Engineer: The target is 8-oxo-dGTP diphosphatase from Myxococcota.

Target sequence: MVAAGILIEHGRVLLTQRKKGAHLEGAWEFPGGKVEPSEDPRDALVRELREEVGIEAAVGDVVEVTFHRYPAKAVLLLFYRVERRAGSPEPAALDVADVRWAAHEDLREDEFPPADIVVLSKVRALVADRAG

Starting minibinder sequence: HSKKNYSKEEQENLEFFFNFLLEYAEGLSSETLILILKKIDKLYGDEEFKEKVKNAKKFSTKELLIIAFDFLSARIKDFDKLEAKMKEAIKKIQ

The predicted pose of the binder on its target:
């Protein structure tokens, strides 16, 4: 199981870029990571956001659950709304290749892993509402 | 009515959802379980299951888990080997 965060600030959503040598190197994705068995996915997401981009996050509502079958395994992805806690640092590229704030018009399907494409329409709508 | 003519891939997906709930249910909120039930419904739901999913907000987290396990257990092979694990997983939910 994977938990990923939808962090929207100033009408833009936070993306991270996969490191060299990783699966789908160079792809942009929503920040997050693997959830341990019986672990609360929200706690896993807080931990992964601290490790990858150095922020202190509050995890809100689940936005989407996506089932995706890769050739070697199946995965469930949980996408949560996220906000930075007061006093949190700005996101930085700590355990990822890069970070980017994207506007809704910059969310192009060809930049994302297949598993993230399903949630893009919901994310675009959420970002557009915050921009307007 | 139980269907026994699922493809190999369909059988693997049903087993994936069953084993996923065995492993992760303790950490899941009712909101997350409802979204998972909606995915199962979209792929494999019958009329009875669709009605329960439509009314999912009326159920507790434990009841939602039981609904999912009842549906999946009727549709997976070798459930007898998994029944004890299922009962333990349900007991862990408050």
């Amino acid at each position: 199981m994977v938990a990923a965060g939808i962090l929207i600030e100033h009408g833009r959503v936070l993306l991270t870029q996969r490191k060299k040598g990783a699966h789908l190197e160079g792809a942009w994705e929503f920040p997050g990571g693997k959830v341990e068995p019986s672990e609360d996915p929200r706690d896993a997401l807080v931990r992964e956001l601290r490790e990858e981009v150095g922020i202190e996050a509050a995890v809100g509502d689940v936005v989407e659950v996506t089932f995706h079958r890769y050739p070697a395994k199946a995965v469930l992805l949980l996408f949560y709304r996220v906000e930075r806690r007061a006093g949190s640092p700005e996101p930085a590229a700590l355990d990822v290749a890069d970070v980017r704030w994207a506007a809704h018009e910059d969310l192009r399907e060809d930049e994302f892993p297949p598993a993230d494409i399903v949630v893009l329409s919901k994310v675009r709508a959420l970002v557009a509402d915050r921009a307007g | 009515h139980s269907k026994k003519n699922y493809s190999k891939e369909e059988q693997e997906n049903l087993e994936f959802f069953f084993n996923f709930l065995l492993e992760y249910a303790e950490g899941l909120s009712s909101e997350t379980l409802i979204l998972i039930l909606k995915k199962i419904d979209k792929l494999y739901g019958d009329e009875e299951f669709k009605e329960k999913v439509k009314n999912a907000k009326k159920f507790s987290t434990k009841e939602l888990l039981i609904i999912a396990f009842d549906f999946l257990s009727a549709r997976i092979k070798d459930f007898d080997k998994l029944e004890a694990k299922m009962k333990e997983a349900i007991k862990k939910i408050q």

Analyst: These structures and binding effects are model predictions, and experiments might show something different.

Engineer: The binder's Asn13 touches target Phe67 and hydrogen-bonds to Arg69, its Glu23 meets target Pro37 and Ser38, and its Thr32 rests on target Leu78. If I introduce N13Q, E23L and T32W, does binding go down?

Analyst: Yes, predicted binding drops. The mutant has no reliable pose, so I can't single out a culprit.

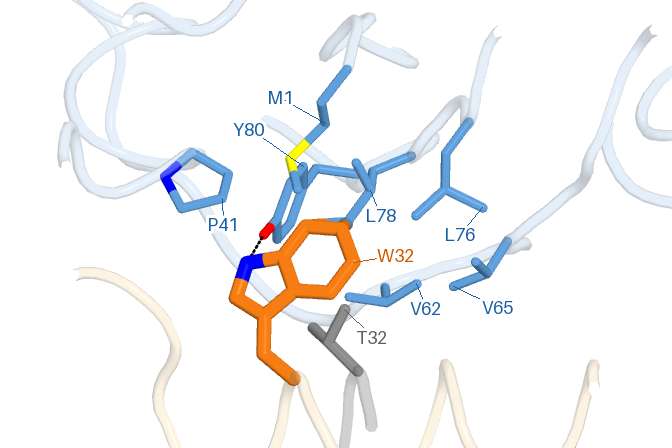
T32W near target Met1, Pro41, Val62, Val65, Leu76, Leu78 and Tyr80, with the old side chain gray, the new one orange and target residues blue. The close-ups each come from a single predicted structure, whose polar contacts are dashed; the text goes by what most predictions agree on, which may be fewer bonds.

Engineer: Binder Asn13 and Phe17 both lean on target Phe67. What would you anticipate from N13L with F17T?

Analyst: A predicted decline, with the placement uncertain. Leucine can't keep the hydrogen bond to target Arg69, and threonine offers less surface than a ring. Either could matter.

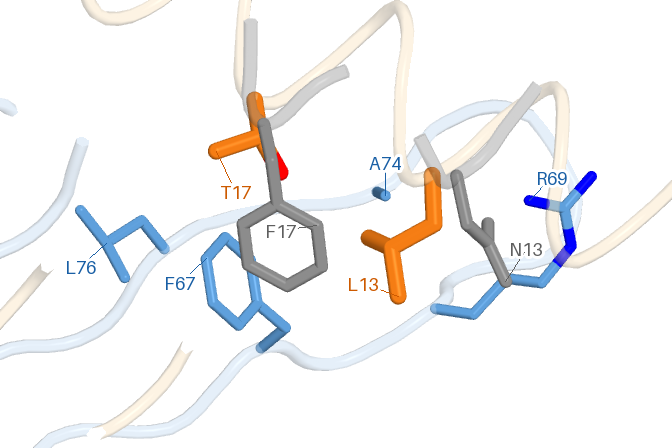
N13L and F17T beside target Phe67, Arg69, Ala74 and Leu76.

Engineer: Binder Glu12 only grazes target Arg69. Any binding benefit from E12F?

Analyst: No predicted benefit, no harm. The ring lies against that arginine and binder Leu28 reaches target Pro41, but the added contacts apparently buy little.

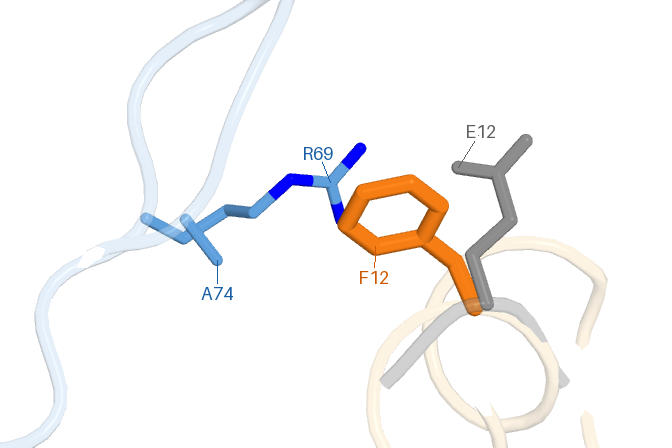
E12F with target Arg69 and Ala74.

Engineer: Binder Tyr24 sits against target Met1, Val35 and Pro37, hydrogen-bonding to the Val35 backbone. Binder Lys39 skims target Val65 and Thr66. Do Y24Q and K39H make a stronger partner than the running best?

Analyst: No, a weaker one is predicted, with no dependable pose. Losing the tyrosine's packing is a plausible cause, though the mutations aren't separated.

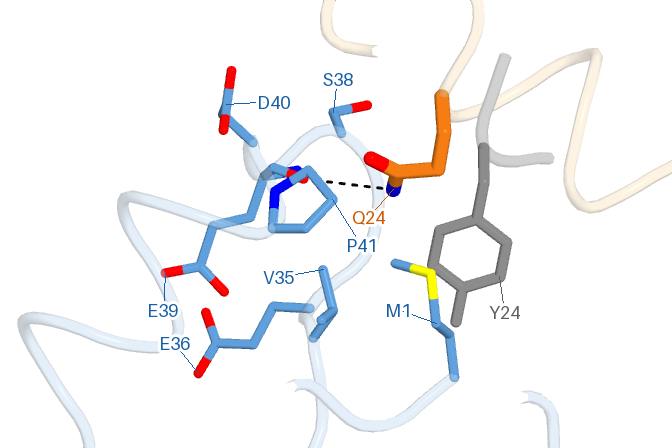
Y24Q among target Met1, Val35, Glu36 and neighboring loop residues.

Engineer: Binder Glu23 touches target Pro37 and shares a backbone-to-backbone hydrogen bond with Ser38. Does E23W improve binding, or is it a liability?

Analyst: Neither, it's predicted to be neutral. Tryptophan just brushes target Ser38, while binder Glu31 picks up target Val62. The glutamate at 23 seems dispensable.

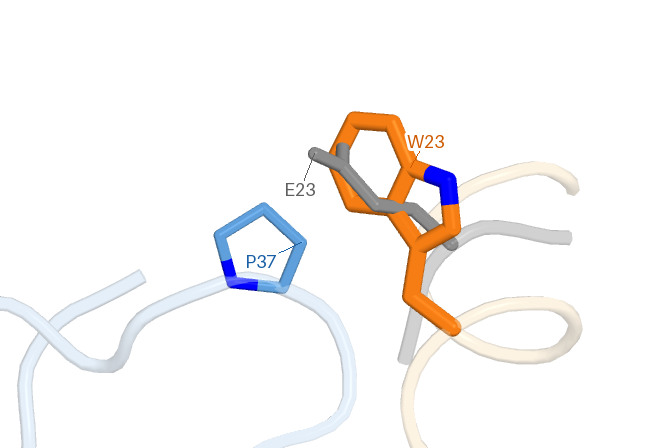
E23W next to target Pro37.

Engineer: Binder Tyr24 holds the target's Val35 loop, while binder Ile66, in helix 4, has no lasting target contact. Is Y24N with I66D bad news?

Analyst: Yes, predicted binding suffers, and the pose is unresolved. Asparagine lacks the ring's reach, and aspartate at a hydrophobic position might disturb the binder's fold.

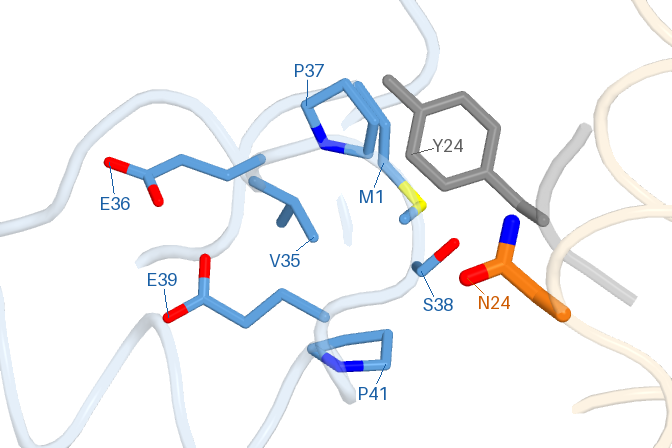
Y24N with target Met1, Val35, Pro37 and nearby loop residues.

Engineer: Binder Glu23 lies on target Pro37, and binder Glu26 hardly reaches target Ser38. If I combine E23W and E26L, does binding go down?

Analyst: Yes, it's expected to drop, with no clear pose to explain why. E23W alone is neutral, which implicates E26L or the pairing. The starting design remains the running best.

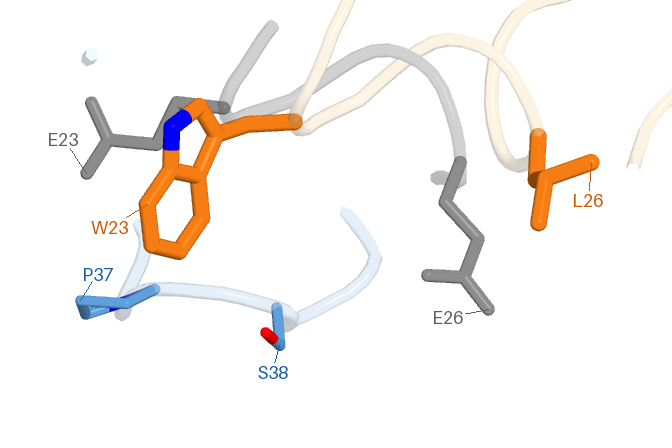
E23W and E26L beside target Pro37 and Ser38.

Engineer: Binder Lys42, in helix 2, makes no consistent target contact. What would you expect from K42E?

Analyst: A predicted improvement, so it carries forward. The glutamate stays off the target too. Binder Tyr24 gains target Glu36 and binder Lys39 gains target Val65, while binder Leu35 loses target Glu64. The charge reversal may act indirectly, but the contacts don't establish how.

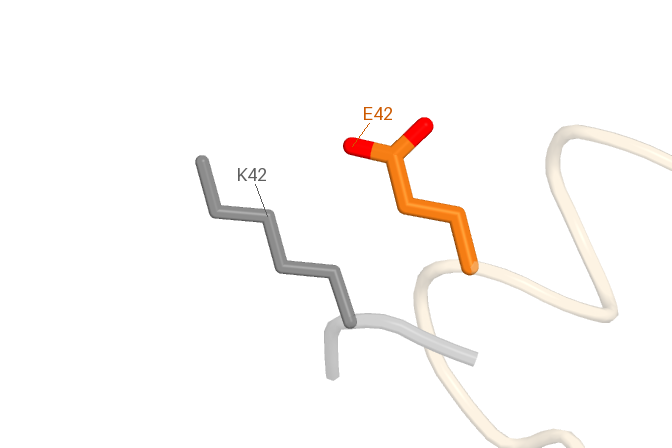
K42E, with no target residue close enough to draw.

Engineer: Binder Tyr24 now touches target Met1, Val35, Glu36 and Pro37. Any benefit from Y24N alone?

Analyst: None, it's a predicted liability. Asparagine keeps no stable contact, and binder Glu23 slips off target Pro37. The short amide probably can't span the gap that tyrosine fills.

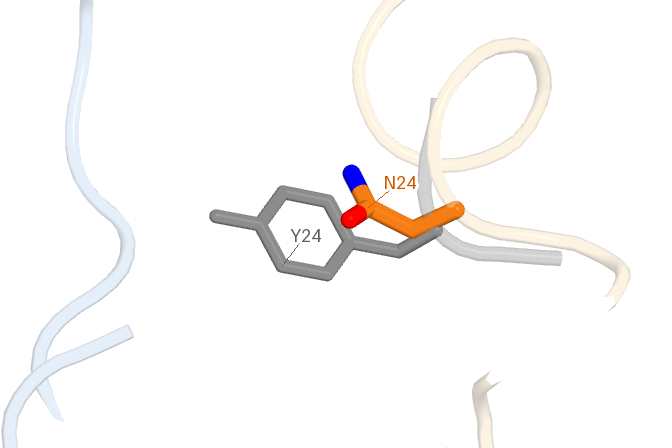
Y24N, with the old binder laid onto the new pose and no target residue near enough to draw.

Engineer: Binder Phe16 nestles against target Phe67, Ala74, Val75 and Leu76, and binder Tyr24 bonds to the target's Val35 backbone. Does F16M with Y24F give a stronger partner?

Analyst: No, a far weaker one in the prediction, without a trustworthy pose. One mutation removes a ring from a hydrophobic patch and the other a hydrogen-bonding hydroxyl. Both could contribute.

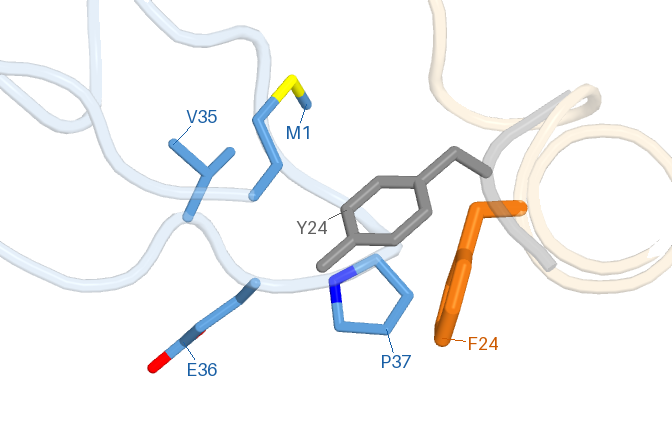
Y24F laid onto the earlier design's pose, with target Met1, Val35, Glu36 and Pro37.

Engineer: Binder Glu31 forms a salt bridge with target Arg42. Does E31D help, or is it a liability?

Analyst: Neither, computed binding is about the same. The shorter aspartate loses the bridge, which suggests that this charge pair contributes little.

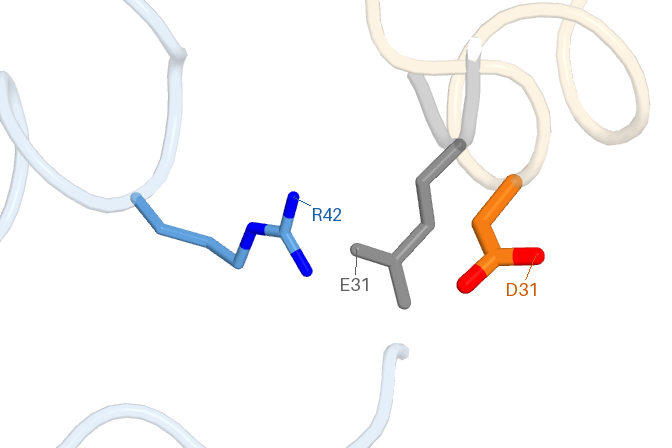
E31D with target Arg42.

Engineer: Binder Glu9 rests against target Arg69. Is E9W bad news?

Analyst: Yes, modelled binding suffers. Tryptophan still touches that arginine, so the contacts don't explain it. Its bulk may fit poorly here.

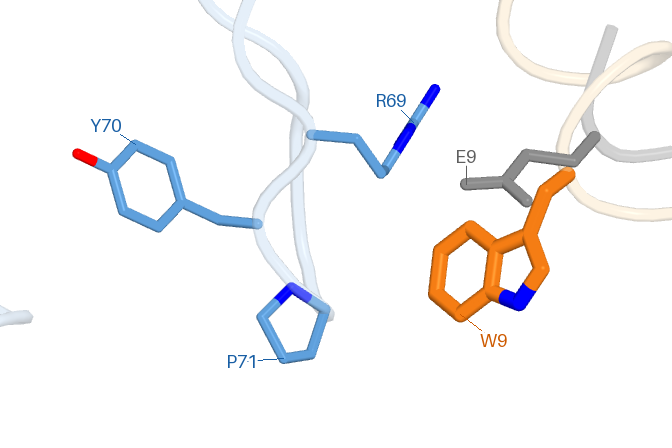
E9W near target Arg69, Tyr70 and Pro71.

Engineer: Binder Phe20 contacts target Met1 and Leu76, and binder Gly27 skims the target loop from Pro37 to Asp40. With F20I and G27V, does binding go down?

Analyst: No, it's predicted to go up, and both join the running best. Isoleucine keeps only target Met1, and valine meets target Asp40. Binder Tyr24 loses target Pro37, and binder Lys39 loses target Val65. Replacing glycine may fill space beside the loop, but neither mutation is isolated.

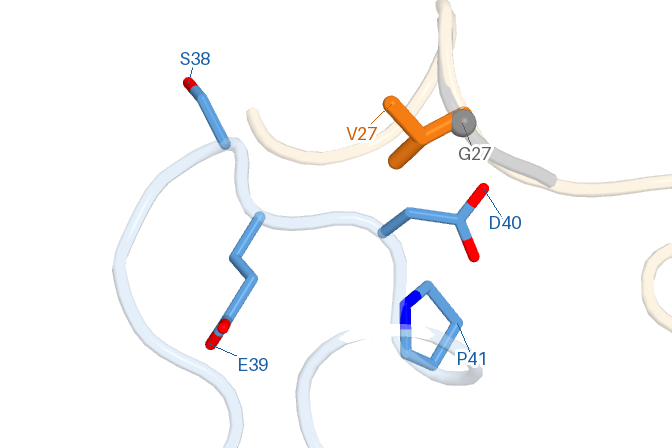
G27V with target Ser38, Glu39, Asp40 and Pro41, the old binder laid onto the new pose.

Engineer: Binder Asn13 bonds to target Arg69, binder Tyr24 to the target's Val35 and Glu36 backbones, and binder Val27 touches target Asp40. What would you anticipate from N13Q, Y24M and V27N?

Analyst: A large predicted decline. Glutamine touches target Phe67 and Arg69, and methionine target Met1 and Val35, but those hydrogen bonds vanish. The new asparagine bonds to the target's Ser38 backbone and touches Glu39 and Asp40, while binder Glu9 gains a salt bridge to target Arg69. Apparently that doesn't compensate.

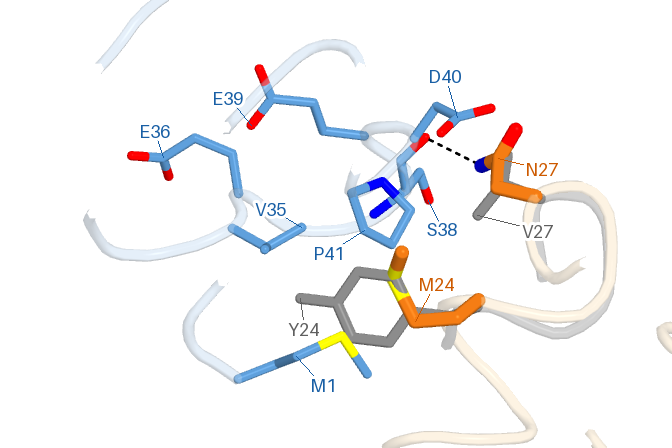
Y24M and V27N with target Met1, Val35, Glu36 and Ser38 through Pro41.

Engineer: Binder Asn13 both touches target Phe67 and bonds to Arg69. Any benefit from N13Q alone?

Analyst: None, it's a computed liability. Glutamine keeps the packing but drops the bond. Binder Phe17 and Lys39 lose target Phe67, and binder Val27 loses target Asp40, although binder Glu9, Tyr24 and Thr32 gain contacts. The extra methylene probably misplaces the amide.

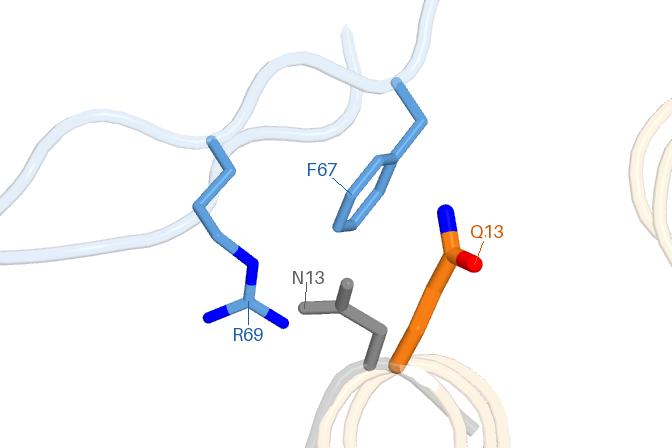
N13Q beside target Phe67 and Arg69.

Engineer: Leu28, in a binder loop, lightly brushes target Met1, Pro41 and Leu78. Does L28A make a stronger partner?

Analyst: No, an equivalent one is predicted, so leucine stays. Alanine falls out of contact. Binder Tyr24 trades target Val35, hydrogen bond included, for Pro41. Binder Val27 loses target Asp40, and binder Phe17 gains target Leu76. These shifts may cancel out.

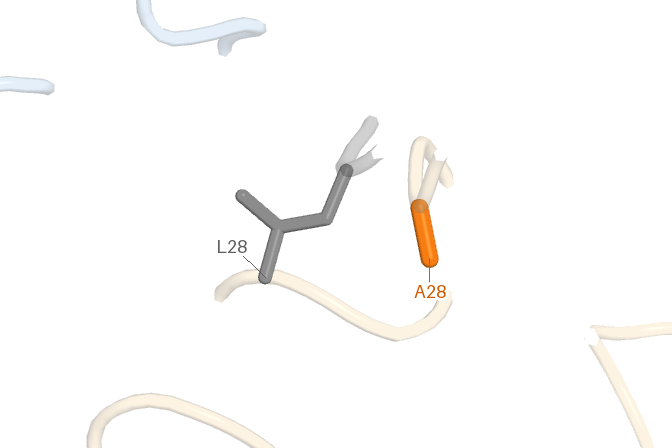
L28A, with the old binder laid onto the new pose and no target residue within drawing range.

Engineer: Binder Val27 contacts only target Asp40. Does V27L improve binding, or is it a liability?

Analyst: It improves predicted binding and enters the running best. Leucine lies along target Ser38, Glu39 and Asp40. It probably covers the loop better, and it generally suits a helix better than valine does.

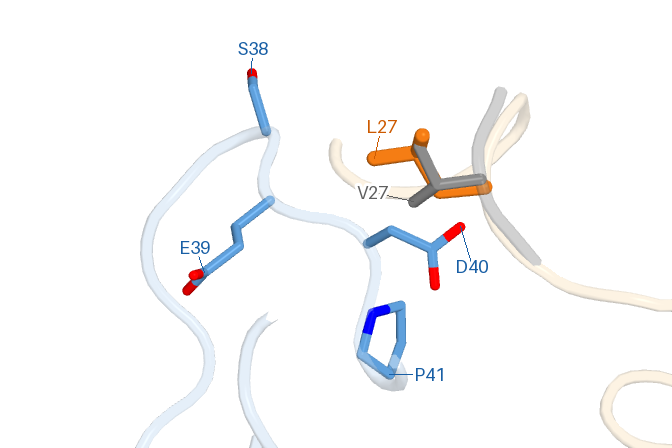
V27L with target Ser38, Glu39, Asp40 and Pro41.

Engineer: Binder Glu12 still has only glancing contact with target Arg69. Is E12A bad news?

Analyst: No, the prediction is neutral, and glutamate stays. Alanine grazes the same arginine. With phenylalanine also neutral, this position looks permissive.

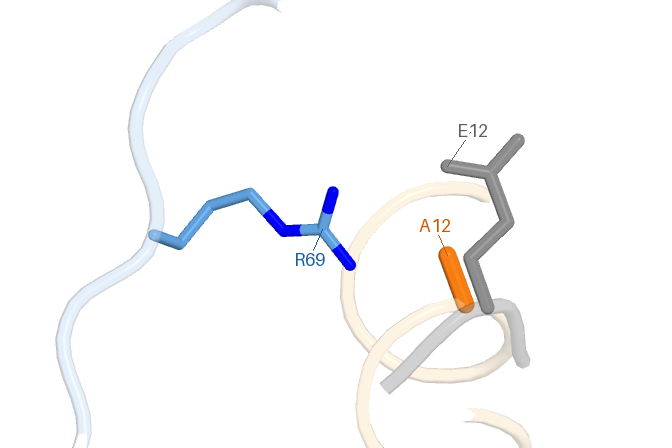
E12A near target Arg69.

Engineer: Binder Glu9, Thr32 and Lys39 touch target Arg69, Leu78 and Phe67, respectively. If I introduce E9I, T32V and K39Q, does binding go down?

Analyst: No, predicted binding rises, and all three are kept. Isoleucine retains target Arg69, and valine contacts target Val62, Leu78 and Tyr80. Glutamine lies along target Val65, Thr66 and Phe67, hydrogen-bonding to the Phe67 backbone. Binder Leu28 gains target Met1, while binder Ile36 loses target Val65. Swapping a hydroxyl for a methyl plausibly suits the hydrophobic patch, and an amide suits the strand's backbone, but the credit can't be divided.

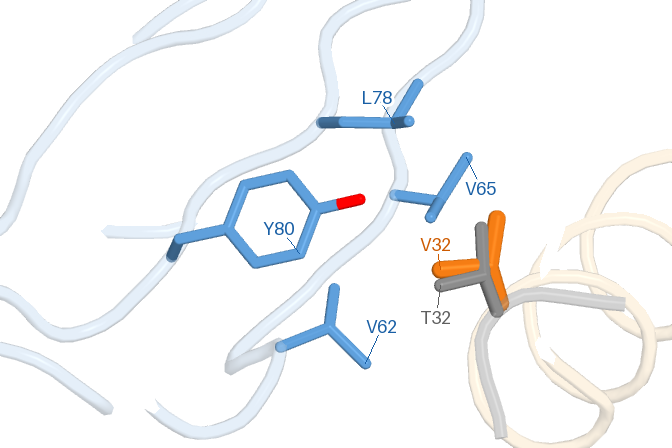
T32V among target Val62, Val65, Leu78 and Tyr80.

Engineer: Which design is best overall?

Analyst: The one carrying E9I, F20I, G27L, T32V, K39Q and K42E. It's predicted to bind far better than the start, with a confidently modelled interface.

Final sequence: HSKKNYSKIEQENLEFFFNILLEYAELLSSEVLILILKQIDELYGDEEFKEKVKNAKKFSTKELLIIAFDFLSARIKDFDKLEAKMKEAIKKIQ

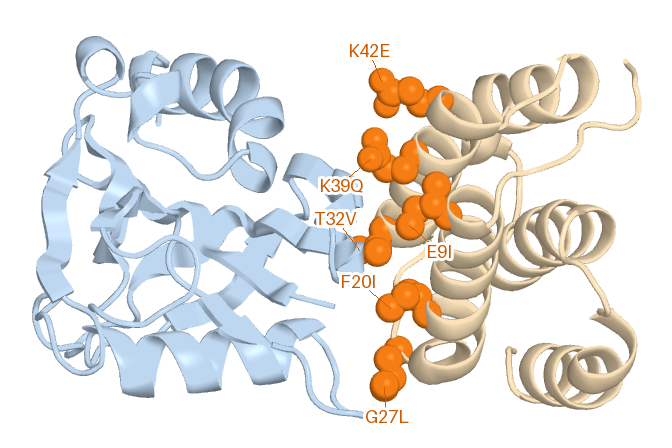
The final complex, with the target pale blue, the binder pale orange and side chains that differ from the start as orange spheres.

Engineer: What does this target want from a binder?

Analyst: The predictions favor hydrophobic cover for its strands, plus well-placed hydrogen bonds. On binder helix 1, that means the short amide of Asn13 for target Arg69, and Tyr24 for target Met1 and the backbone around Val35 and Glu36. Binder Leu27 covers the target's Ser38 to Asp40 loop. Rings at binder 16 and 17 sit on target Phe67, though their support comes from combined mutations.

On helix 2, the predictions favor a compact nonpolar residue at 32 and glutamine at 39, also judged only in combination, with binder Leu35, Ile36 and Leu43 adding packing. They prefer glutamate to lysine at 42, despite no steady target contact. Binder positions 12, 23, 28 and 31 tolerate the single mutations tried. The predictions argue against replacing the binder's Tyr24, lengthening its Asn13 or putting tryptophan at position 9.